Mutating a nanobody against the RimP N-terminal domain

Target, a ribosome maturation factor RimP N-terminal domain-containing protein from an Armatimonadota bacterium: MKQRRRLLHQRLEELAKVAKRICPEAEISFDLNRVEEIDAWLQVIVPDGKEEEVHDALRPLSEDIHQRDNLWIGLRILERSEVKDFELAGKERGG

Starting nanobody: QVQLQESGGGLVQPGGSLRLSCAASGSLFGITELGWYRQDPGKGRELVALILSTGVTVYAGSVKGRFTISRDNAKNTVYLEMSSLKPEDTAVYYCNAIKEISLDEEESFWGQGTQVTVSS

Structure prediction before any mutation:
Amino acid sequence: MKQRRRLLHQRLEELAKVAKRICPEAEISFDLNRVEEIDAWLQVIVPDGKEEEVHDALRPLSEDIHQRDNLWIGLRILERSEVKDFELAGKERGG
Amino acid sequence: QVQLQESGGGLVQPGGSLRLSCAASGSLFGITELGWYRQDPGKGRELVALILSTGVTVYAGSVKGRFTISRDNAKNTVYLEMSSLKPEDTAVYYCNAIKEISLDEEESFWGQGTQVTVSS
């Protein structure tokens, strides 16, 4: 358990580094709560128009991590306008 | 200590092709990433392509489909095969190596750069 969780965090950091090399403006966060068969989620918020580029770059790496380490890391790549839309809607409702 | 030497730059016409080479020497233990970046005068370096120690490759969107990164482990050489070159590809191209020192620490090594100029 401890060794697997440490490895999981290490692999998330590696994915985050690659995301930042592709897209220095990327905002990275980790969700370490295991849900079903997914061990963790990497969330990456990118400028509009960059989602496909970042996702395509990270997918082979996440697949490689799964094959070699038996770790399932989900990729959630969001565009900044999507995030702003959620934030605006939240402000309208109650601040 | 890692030393990187680029070669293969030059002047080409639009639509042309070039192959850049980067010979790596010195202590290569711990190198996790090799890549190509490029820089216009007065601007920062931007990623062009990466190849990870696992063999996974990564490309900037502007070059995907036109450029191919590869490596020859026997020669400790990284290549960038560039095709369908456009004037906006004009830049100094730099080879880069990333050495992992620890989980939280990495060291970056750069070559001297090779000029690629695409013009009529």
């Amino acid at each position: 358990m401890k060794q697997r969780r440490r490895l999981l965090h290490q692999r998330l950091e590696e994915l985050a580094k690659v995301a930042k090399r592709i897209c220095p403006e990327a905002e990275i966060s980790f969700d370490l709560n295991r849900v079903e068969e997914i061990d963790a989620w990497l969330q990456v918020i990118v400028p509009d128009g960059k989602e496909e580029e970042v996702h395509d770059a990270l997918r082979p790496l996440s697949e490689d991590i799964h094959q070699r380490d038996n770790l399932w890391i989900g990729l959630r790549i969001l565009e900044r306008s999507e995030v702003k839309d959620f934030e605006l809607a939240g402000k309208e409702r109650g601040g | 200590q890692v030393q990187l030497q680029e070669s293969g730059g030059g002047l080409v016409q639009p639509g042309g092709s070039l192959r850049l080479s980067c010979a790596a020497s010195g202590s290569l233990f711990g190198i996790t990433e090799l890549g190509w970046y490029r820089q216009d005068p007065g601007k920062g370096r931007e990623l062009v392509a990466l190849i990870l120690s696992t063999g996974v490759t990564v490309y900037a969107g502007s070059v995907k489909g036109r450029f191919t990164i590869s490596r020859d482990n026997a020669k400790n050489t990284v290549y960038l095969e560039m095709s369908s070159l456009k004037p906006e590809d004009t830049a100094v191209y730099y080879c880069n190596a990333i050495k992992e020192i620890s989980l939280d620490e990495e060291e970056s090594f750069w070559g001297q750069g090779t000029q690629v100029t695409v013009s009529s």

The site was a helical surface with a hydrophobic patch (target Val18, Ile22, Ala57, Pro60 and Leu61) flanked by polar and charged residues. The nanobody's CDR2 lay over the patch, its CDR3 reached toward target Gln10, Glu14 and Lys17, and its Glu33 and Glu106 both formed salt bridges with target Arg21. Numbering is sequential along each chain, not an antibody scheme. All structures and binding effects here were computed, and only experiments could confirm them.

The first candidate combined Leu52Gln in CDR2 with Leu103Asp in CDR3 and was predicted to bind far worse than the start. Leu52 had rested against target Val18 and Leu61, and Leu103 against target Gln10. No reliable binding mode emerged. Making two hydrophobic contact residues polar probably cost packing, but their shares could not be separated.

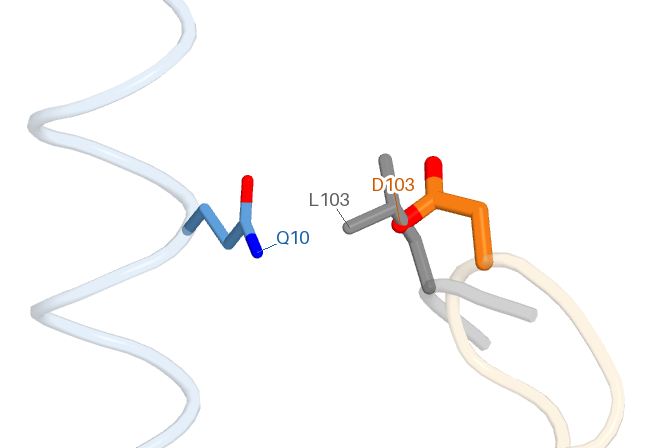
Leu103Asp near target Gln10, overlaid on the earlier pose, with the old side chain gray, the new one orange and target residues blue. The close-ups each come from a single predicted structure, whose polar contacts are dashed; the text counts only contacts that most of the models share.

Leu52Met was predicted to strengthen binding and became the running best. Methionine kept the contact with target Val18 but not Leu61, which the nanobody's Val58 now touched. A flexible side chain that was still hydrophobic may have let the loop settle more comfortably.

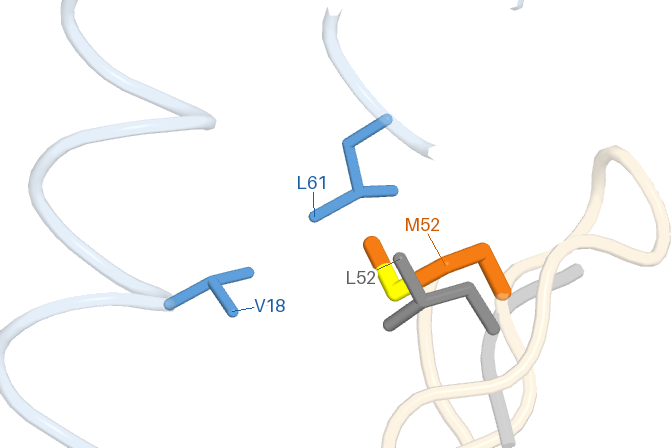
Leu52Met beside target Val18 and Leu61.

Leu103Ile with Asp104Glu was predicted to be advantageous, and both were carried forward. Neither old residue had a consistent target contact in the running best. Ile103 lay against target His9 and Gln10 and made a backbone hydrogen bond to Lys17, while Glu104 sat near the like-charged target Glu13. Closer engagement of CDR3 presumably outweighed that repulsion.

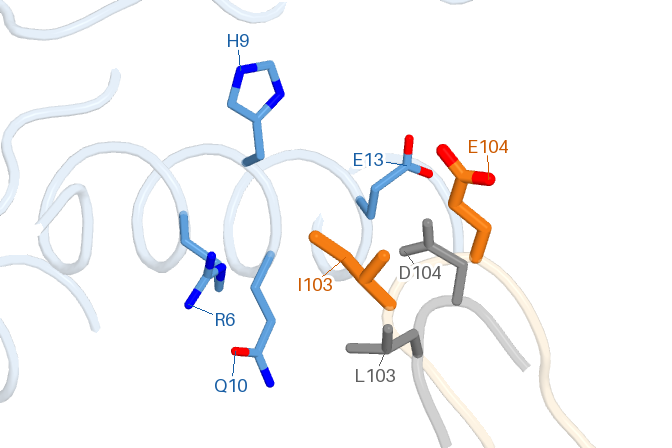
Leu103Ile and Asp104Glu by target Arg6, His9, Gln10 and Glu13, with the old binder overlaid on the new pose.

Val56Phe, in CDR2, was predicted to weaken binding severely. Valine had fitted against target Pro60, Leu61 and Asp64, whereas the mutant could not be placed with confidence. The aromatic ring was probably too bulky for that spot.

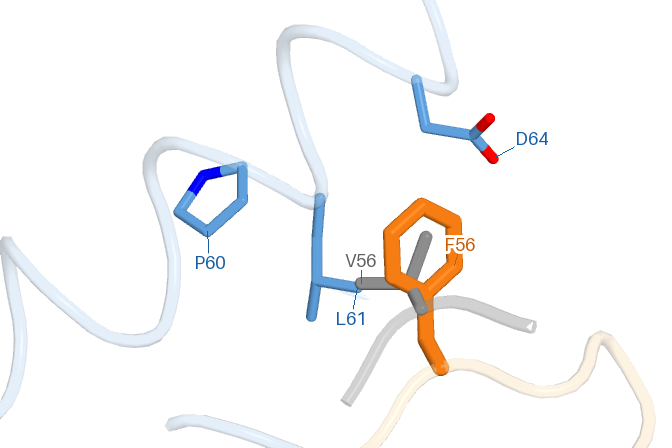
Val56Phe beside target Pro60, Leu61 and Asp64.

Next came Thr57Arg in CDR2 with Ile98Thr in CDR3, a pair predicted to be very damaging. Thr57 had no lasting target contact, while Ile98 had leaned on target Arg21. With no dependable complex to inspect, either the added charge or the reduced hydrophobic surface could have been responsible.

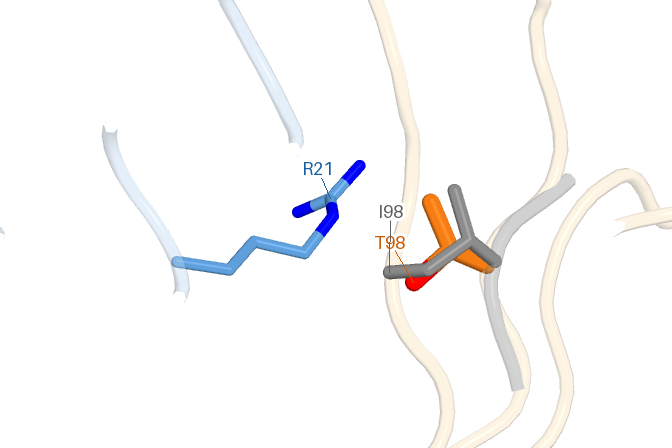
Ile98Thr near target Arg21, overlaid on the earlier pose.

A candidate carrying Glu33Asp in CDR1 and Ile98Gln was predicted to bind much worse. Both original residues had touched target Arg21, with Glu33 also forming a salt bridge, and the mutant's position was uncertain. Aspartate may have been too short, or glutamine too polar against the arginine's aliphatic stem.

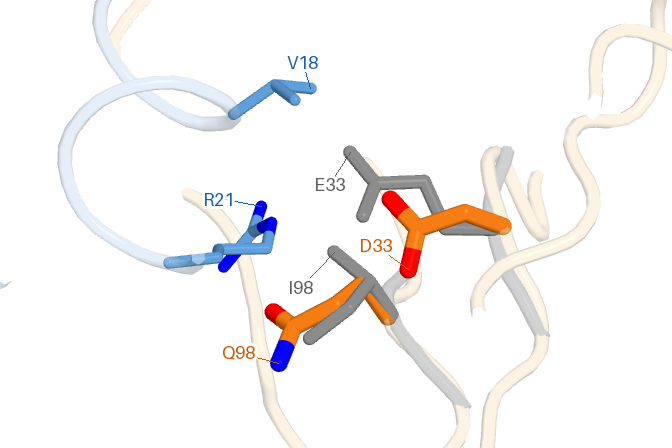
Glu33Asp and Ile98Gln near target Val18 and Arg21, overlaid on the earlier pose.

Glu100Arg and Ser102Thr, both in CDR3, were together predicted to bind better and joined the running best. Glu100 had faced the like-charged target Glu14, and Arg100 formed a salt bridge with it, despite lying near target Arg11. The backbone hydrogen bond to target Lys17 passed from Ile103 to Glu104, and Glu106 lost its salt bridge to that lysine. Position 102 made no stable contact either way, so the charge reversal was the likelier cause, though it was never tested alone.

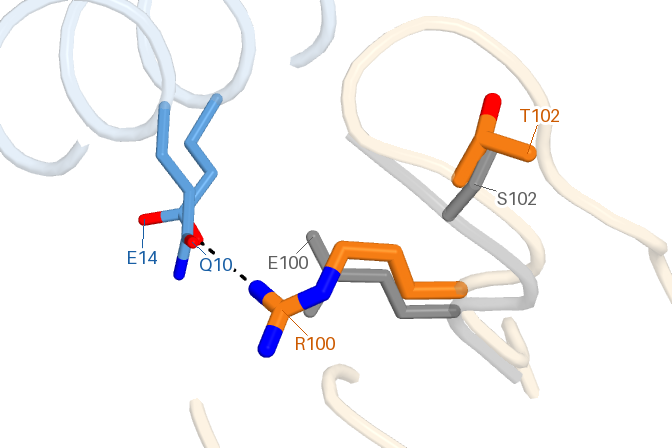
Glu100Arg and Ser102Thr with target Gln10 and Glu14.

For Val58Leu, the prediction was a large loss of binding. This valine had sat against target Ala57 and Leu61, and the leucine version found no convincing fit. The space apparently did not suit a longer side chain, even a hydrophobic one.

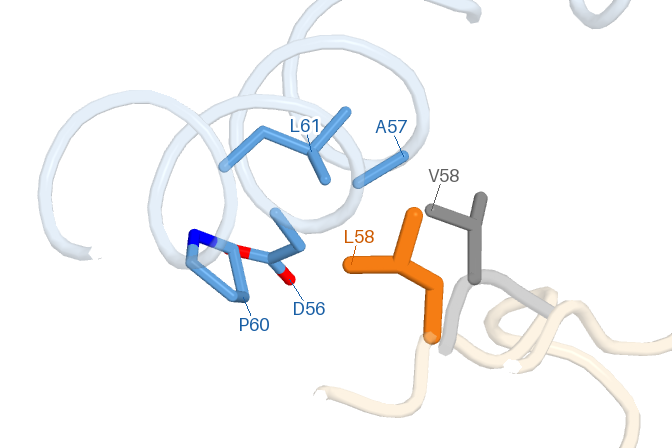
Val58Leu among target Asp56, Ala57, Pro60 and Leu61.

Val56Leu was predicted to be tolerated, with no real gain, so valine stayed. Leucine kept target Leu61 and Asp64 but lost Pro60. The nanobody's Leu50, Thr54 and Val58 also let go of target Val18, Arg68 and Ala57, respectively. The position seemed to have room for a modest enlargement, though not for phenylalanine.

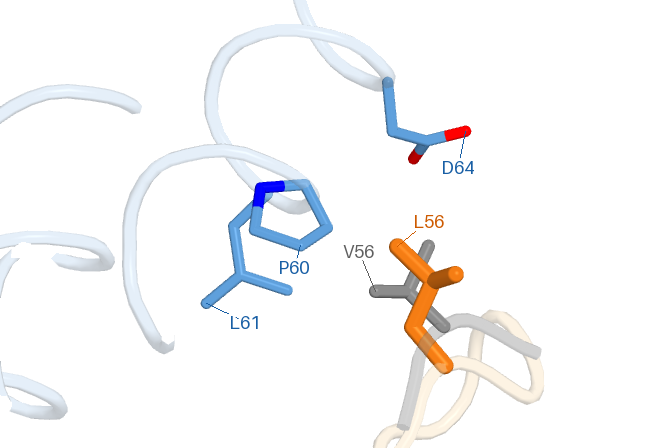
Val56Leu beside target Pro60, Leu61 and Asp64.

Ile98Val was predicted to leave binding about the same and was not adopted. The shorter side chain only grazed target Arg21, which suggested that isoleucine's closer contact contributed little.

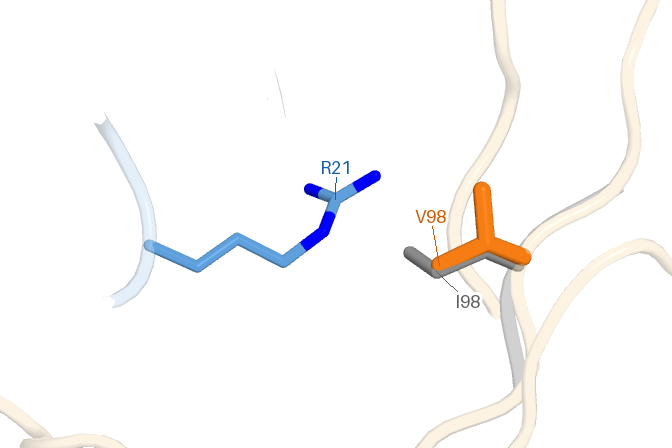
Ile98Val next to target Arg21.

Pairing Thr57Gln with Ile103Ala was predicted to weaken binding greatly. Position 57 gave up only a faint touch on target Pro60. Alanine kept target Gln10 but no longer reached Glu13, although the nanobody's Glu106 regained its salt bridge to Lys17. Lost packing at 103 was a plausible cause, but an effect of Gln57 could not be excluded.

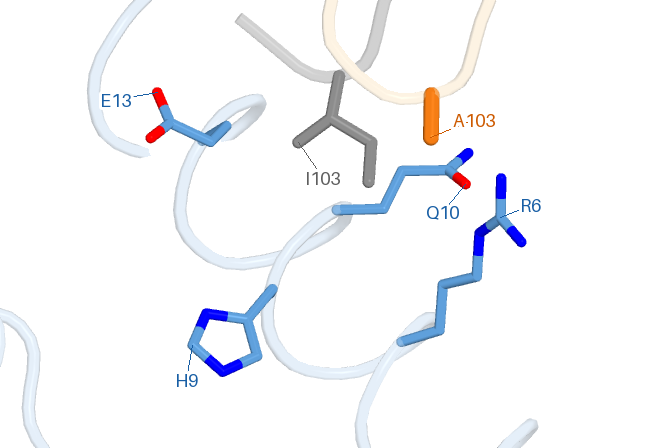
Ile103Ala by target Arg6, His9, Gln10 and Glu13.

Val58Ala was predicted to be highly damaging. Valine's contacts with target Ala57 and Leu61 gave way to a complex with no trustworthy arrangement. Since both shrinking and lengthening this residue fared badly, a close steric fit seemed necessary.

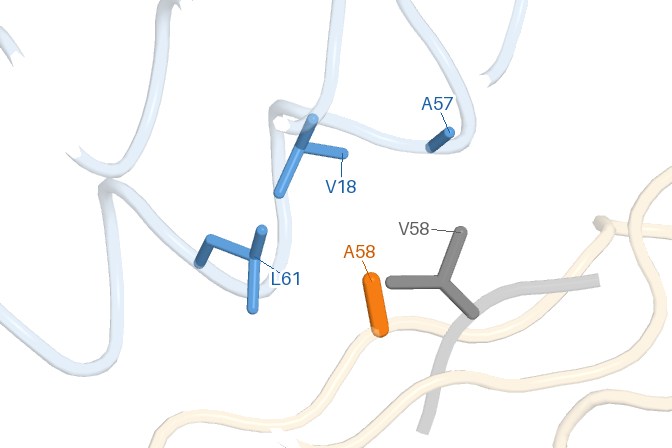
Val58Ala near target Val18, Ala57 and Leu61.

With Thr57Pro, the nanobody was predicted to bind better, making this the new running best. The contacts did not explain why. Proline lacked even threonine's light touch on target Pro60, while the nanobody's Leu50 lost target Val18 and Arg21, and its Val58 lost Ala57. Proline may have stiffened the CDR2 backbone in a useful shape.

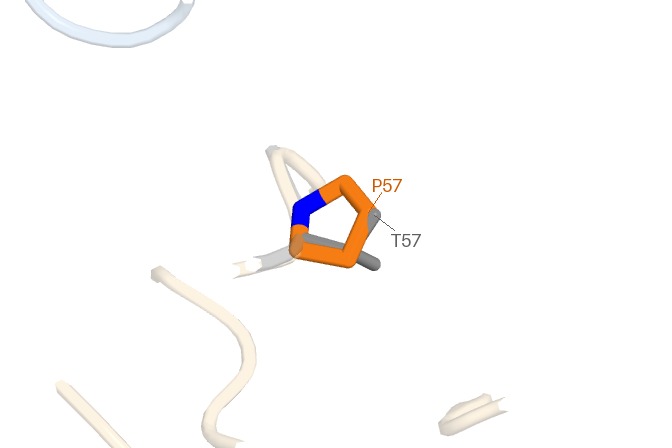
Thr57Pro, with no target residue close enough to be drawn.

Restoring leucine through Ile103Leu was predicted to weaken binding. Isoleucine by then touched target Arg6, His9, Gln10 and Glu13, but leucine kept only Gln10, and the neighboring Glu104 stopped packing against Glu13. As the two are isomers, isoleucine's branching close to the backbone probably suited this helix face better.

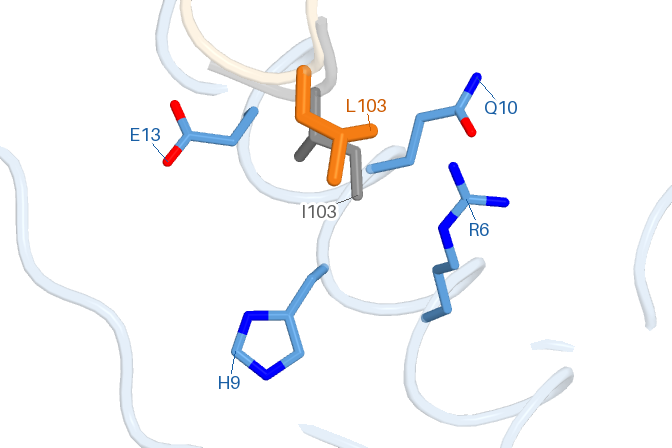
Ile103Leu by target Arg6, His9, Gln10 and Glu13.

The CDR3 mutation Glu106Trp was predicted to bind far worse. Glutamate had lain along target Lys17 and formed a salt bridge with Arg21, and the mutant settled on no clear binding mode. A large neutral ring was presumably a poor substitute for an acid beside two basic residues.

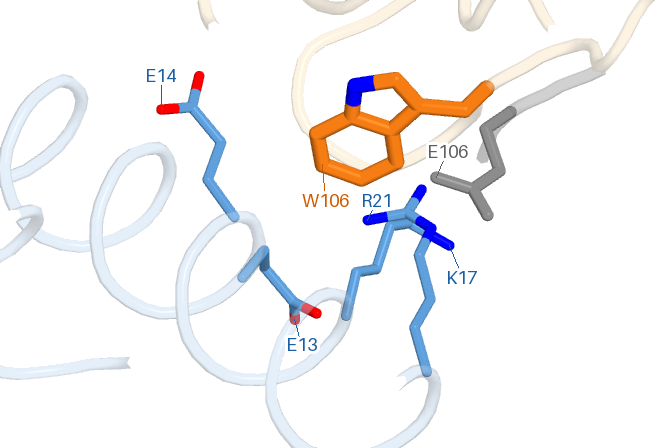
Glu106Trp among target Glu13, Glu14, Lys17 and Arg21.

Val58Pro was predicted to damage binding badly. In the running best, valine nestled against target Val18, Ile22 and Leu61, while the proline version could not be positioned reliably. Proline would change both the side-chain shape and the backbone, so this again pointed to a specific need for valine's fit.

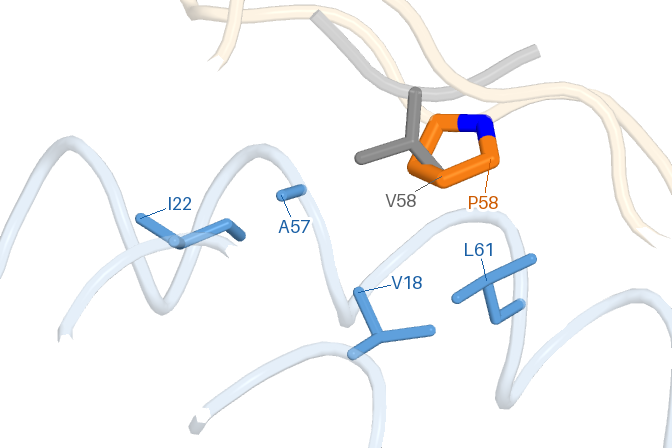
Val58Pro among target Val18, Ile22, Ala57 and Leu61.

Leu50Asn in CDR2 plus Glu104Asn was predicted to weaken binding sharply, leaving no credible complex. Leu50 had only brushed target Arg21. Glu104 had rested on target His9 and Glu13, despite sharing the latter's charge, and made a backbone hydrogen bond to Lys17. Losing those contacts could have hurt, as could a polar residue near the hydrophobic patch.

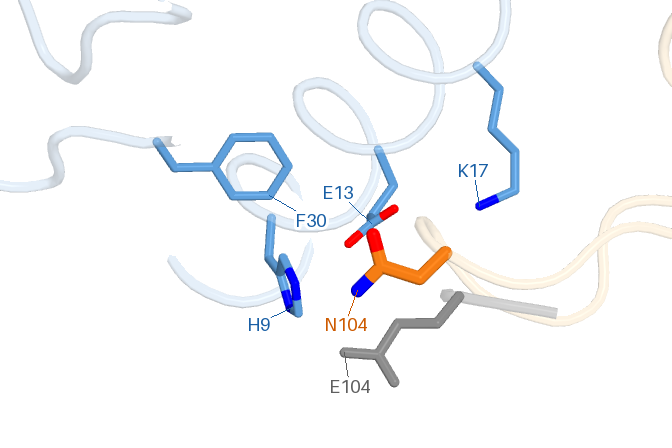
Glu104Asn near target His9, Glu13, Lys17 and Phe30, overlaid on the earlier pose.

Ile98Lys was predicted to be roughly neutral, and isoleucine was retained. Lysine still lay against target Arg21, although it brought a like charge close. Together with the valine result, this suggested a fairly forgiving position.

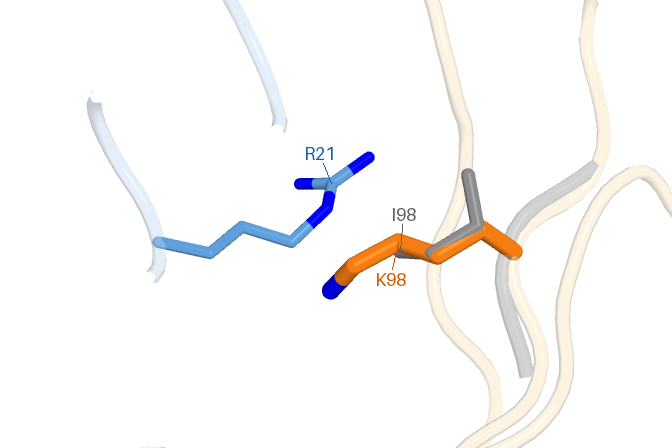
Ile98Lys next to target Arg21.

Glu104Asn by itself was predicted to bind worse. Asparagine made only glancing contact with target Glu13 and Lys17, losing the His9 contact and the backbone hydrogen bond, and the nanobody's Ile103 also came off Glu13. Glutamate's reach thus seemed worth more than relief from charge repulsion. The drop was smaller than for the double mutant, implying that Leu50Asn had added damage of its own.

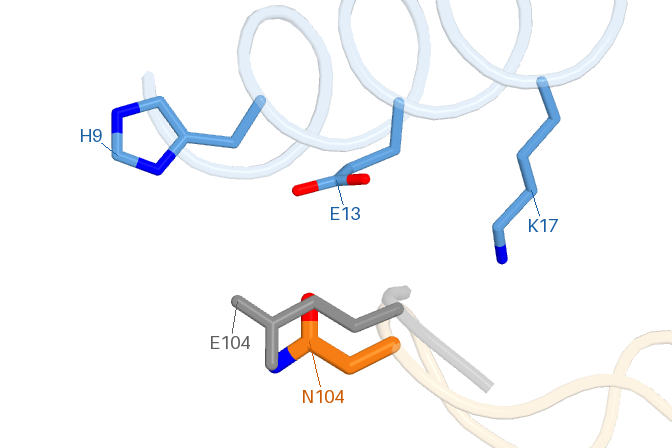
Glu104Asn by target His9, Glu13 and Lys17.

The overall best was the Thr57Pro candidate, which also carried Leu52Met, Glu100Arg, Ser102Thr, Leu103Ile and Asp104Glu. It was predicted to bind far better than the start, with a confidently modelled interface.

Final nanobody: QVQLQESGGGLVQPGGSLRLSCAASGSLFGITELGWYRQDPGKGRELVALIMSTGVPVYAGSVKGRFTISRDNAKNTVYLEMSSLKPEDTAVYYCNAIKRITIEEEESFWGQGTQVTVSS

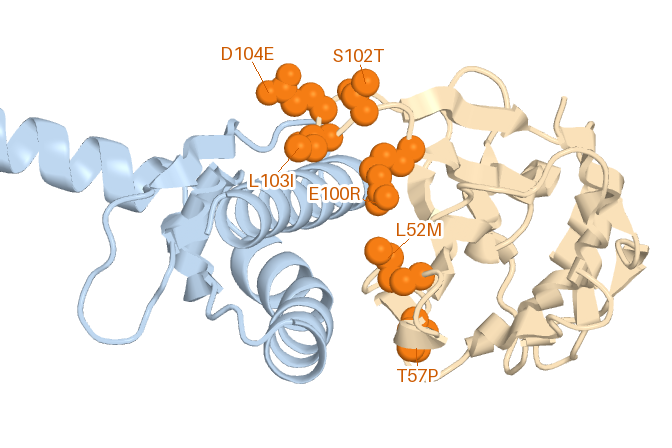
The whole final complex, with the target pale blue, the nanobody pale orange and the side chains that differ from the start as orange spheres.

For this target, the predictions favored closely fitted hydrophobic side chains over the patch. That meant methionine at nanobody position 52 against target Val18 and Leu61, valine or leucine at 56 against Leu61 and Asp64, and specifically valine at 58 against Val18, Ile22 and Leu61. Proline was favored at 57 without any direct contact, and leucine seemed worth keeping at 50.

On the charged side, the predictions favored retaining nanobody Glu33 and Glu106 around target Arg21, with Arg100 facing target Glu14, although the mutations at 33 and 100 were only tested in pairs. CDR3 did best with isoleucine at 103 and glutamate at 104 along the helix bearing target His9 and Glu13, while position 98 accepted isoleucine, valine or lysine. The choices to avoid were aromatic bulk at 56 or 106, leucine, alanine or proline at 58, leucine at 103, asparagine at 104, and probably polar replacements for the leucine and methionine at the hydrophobic patch.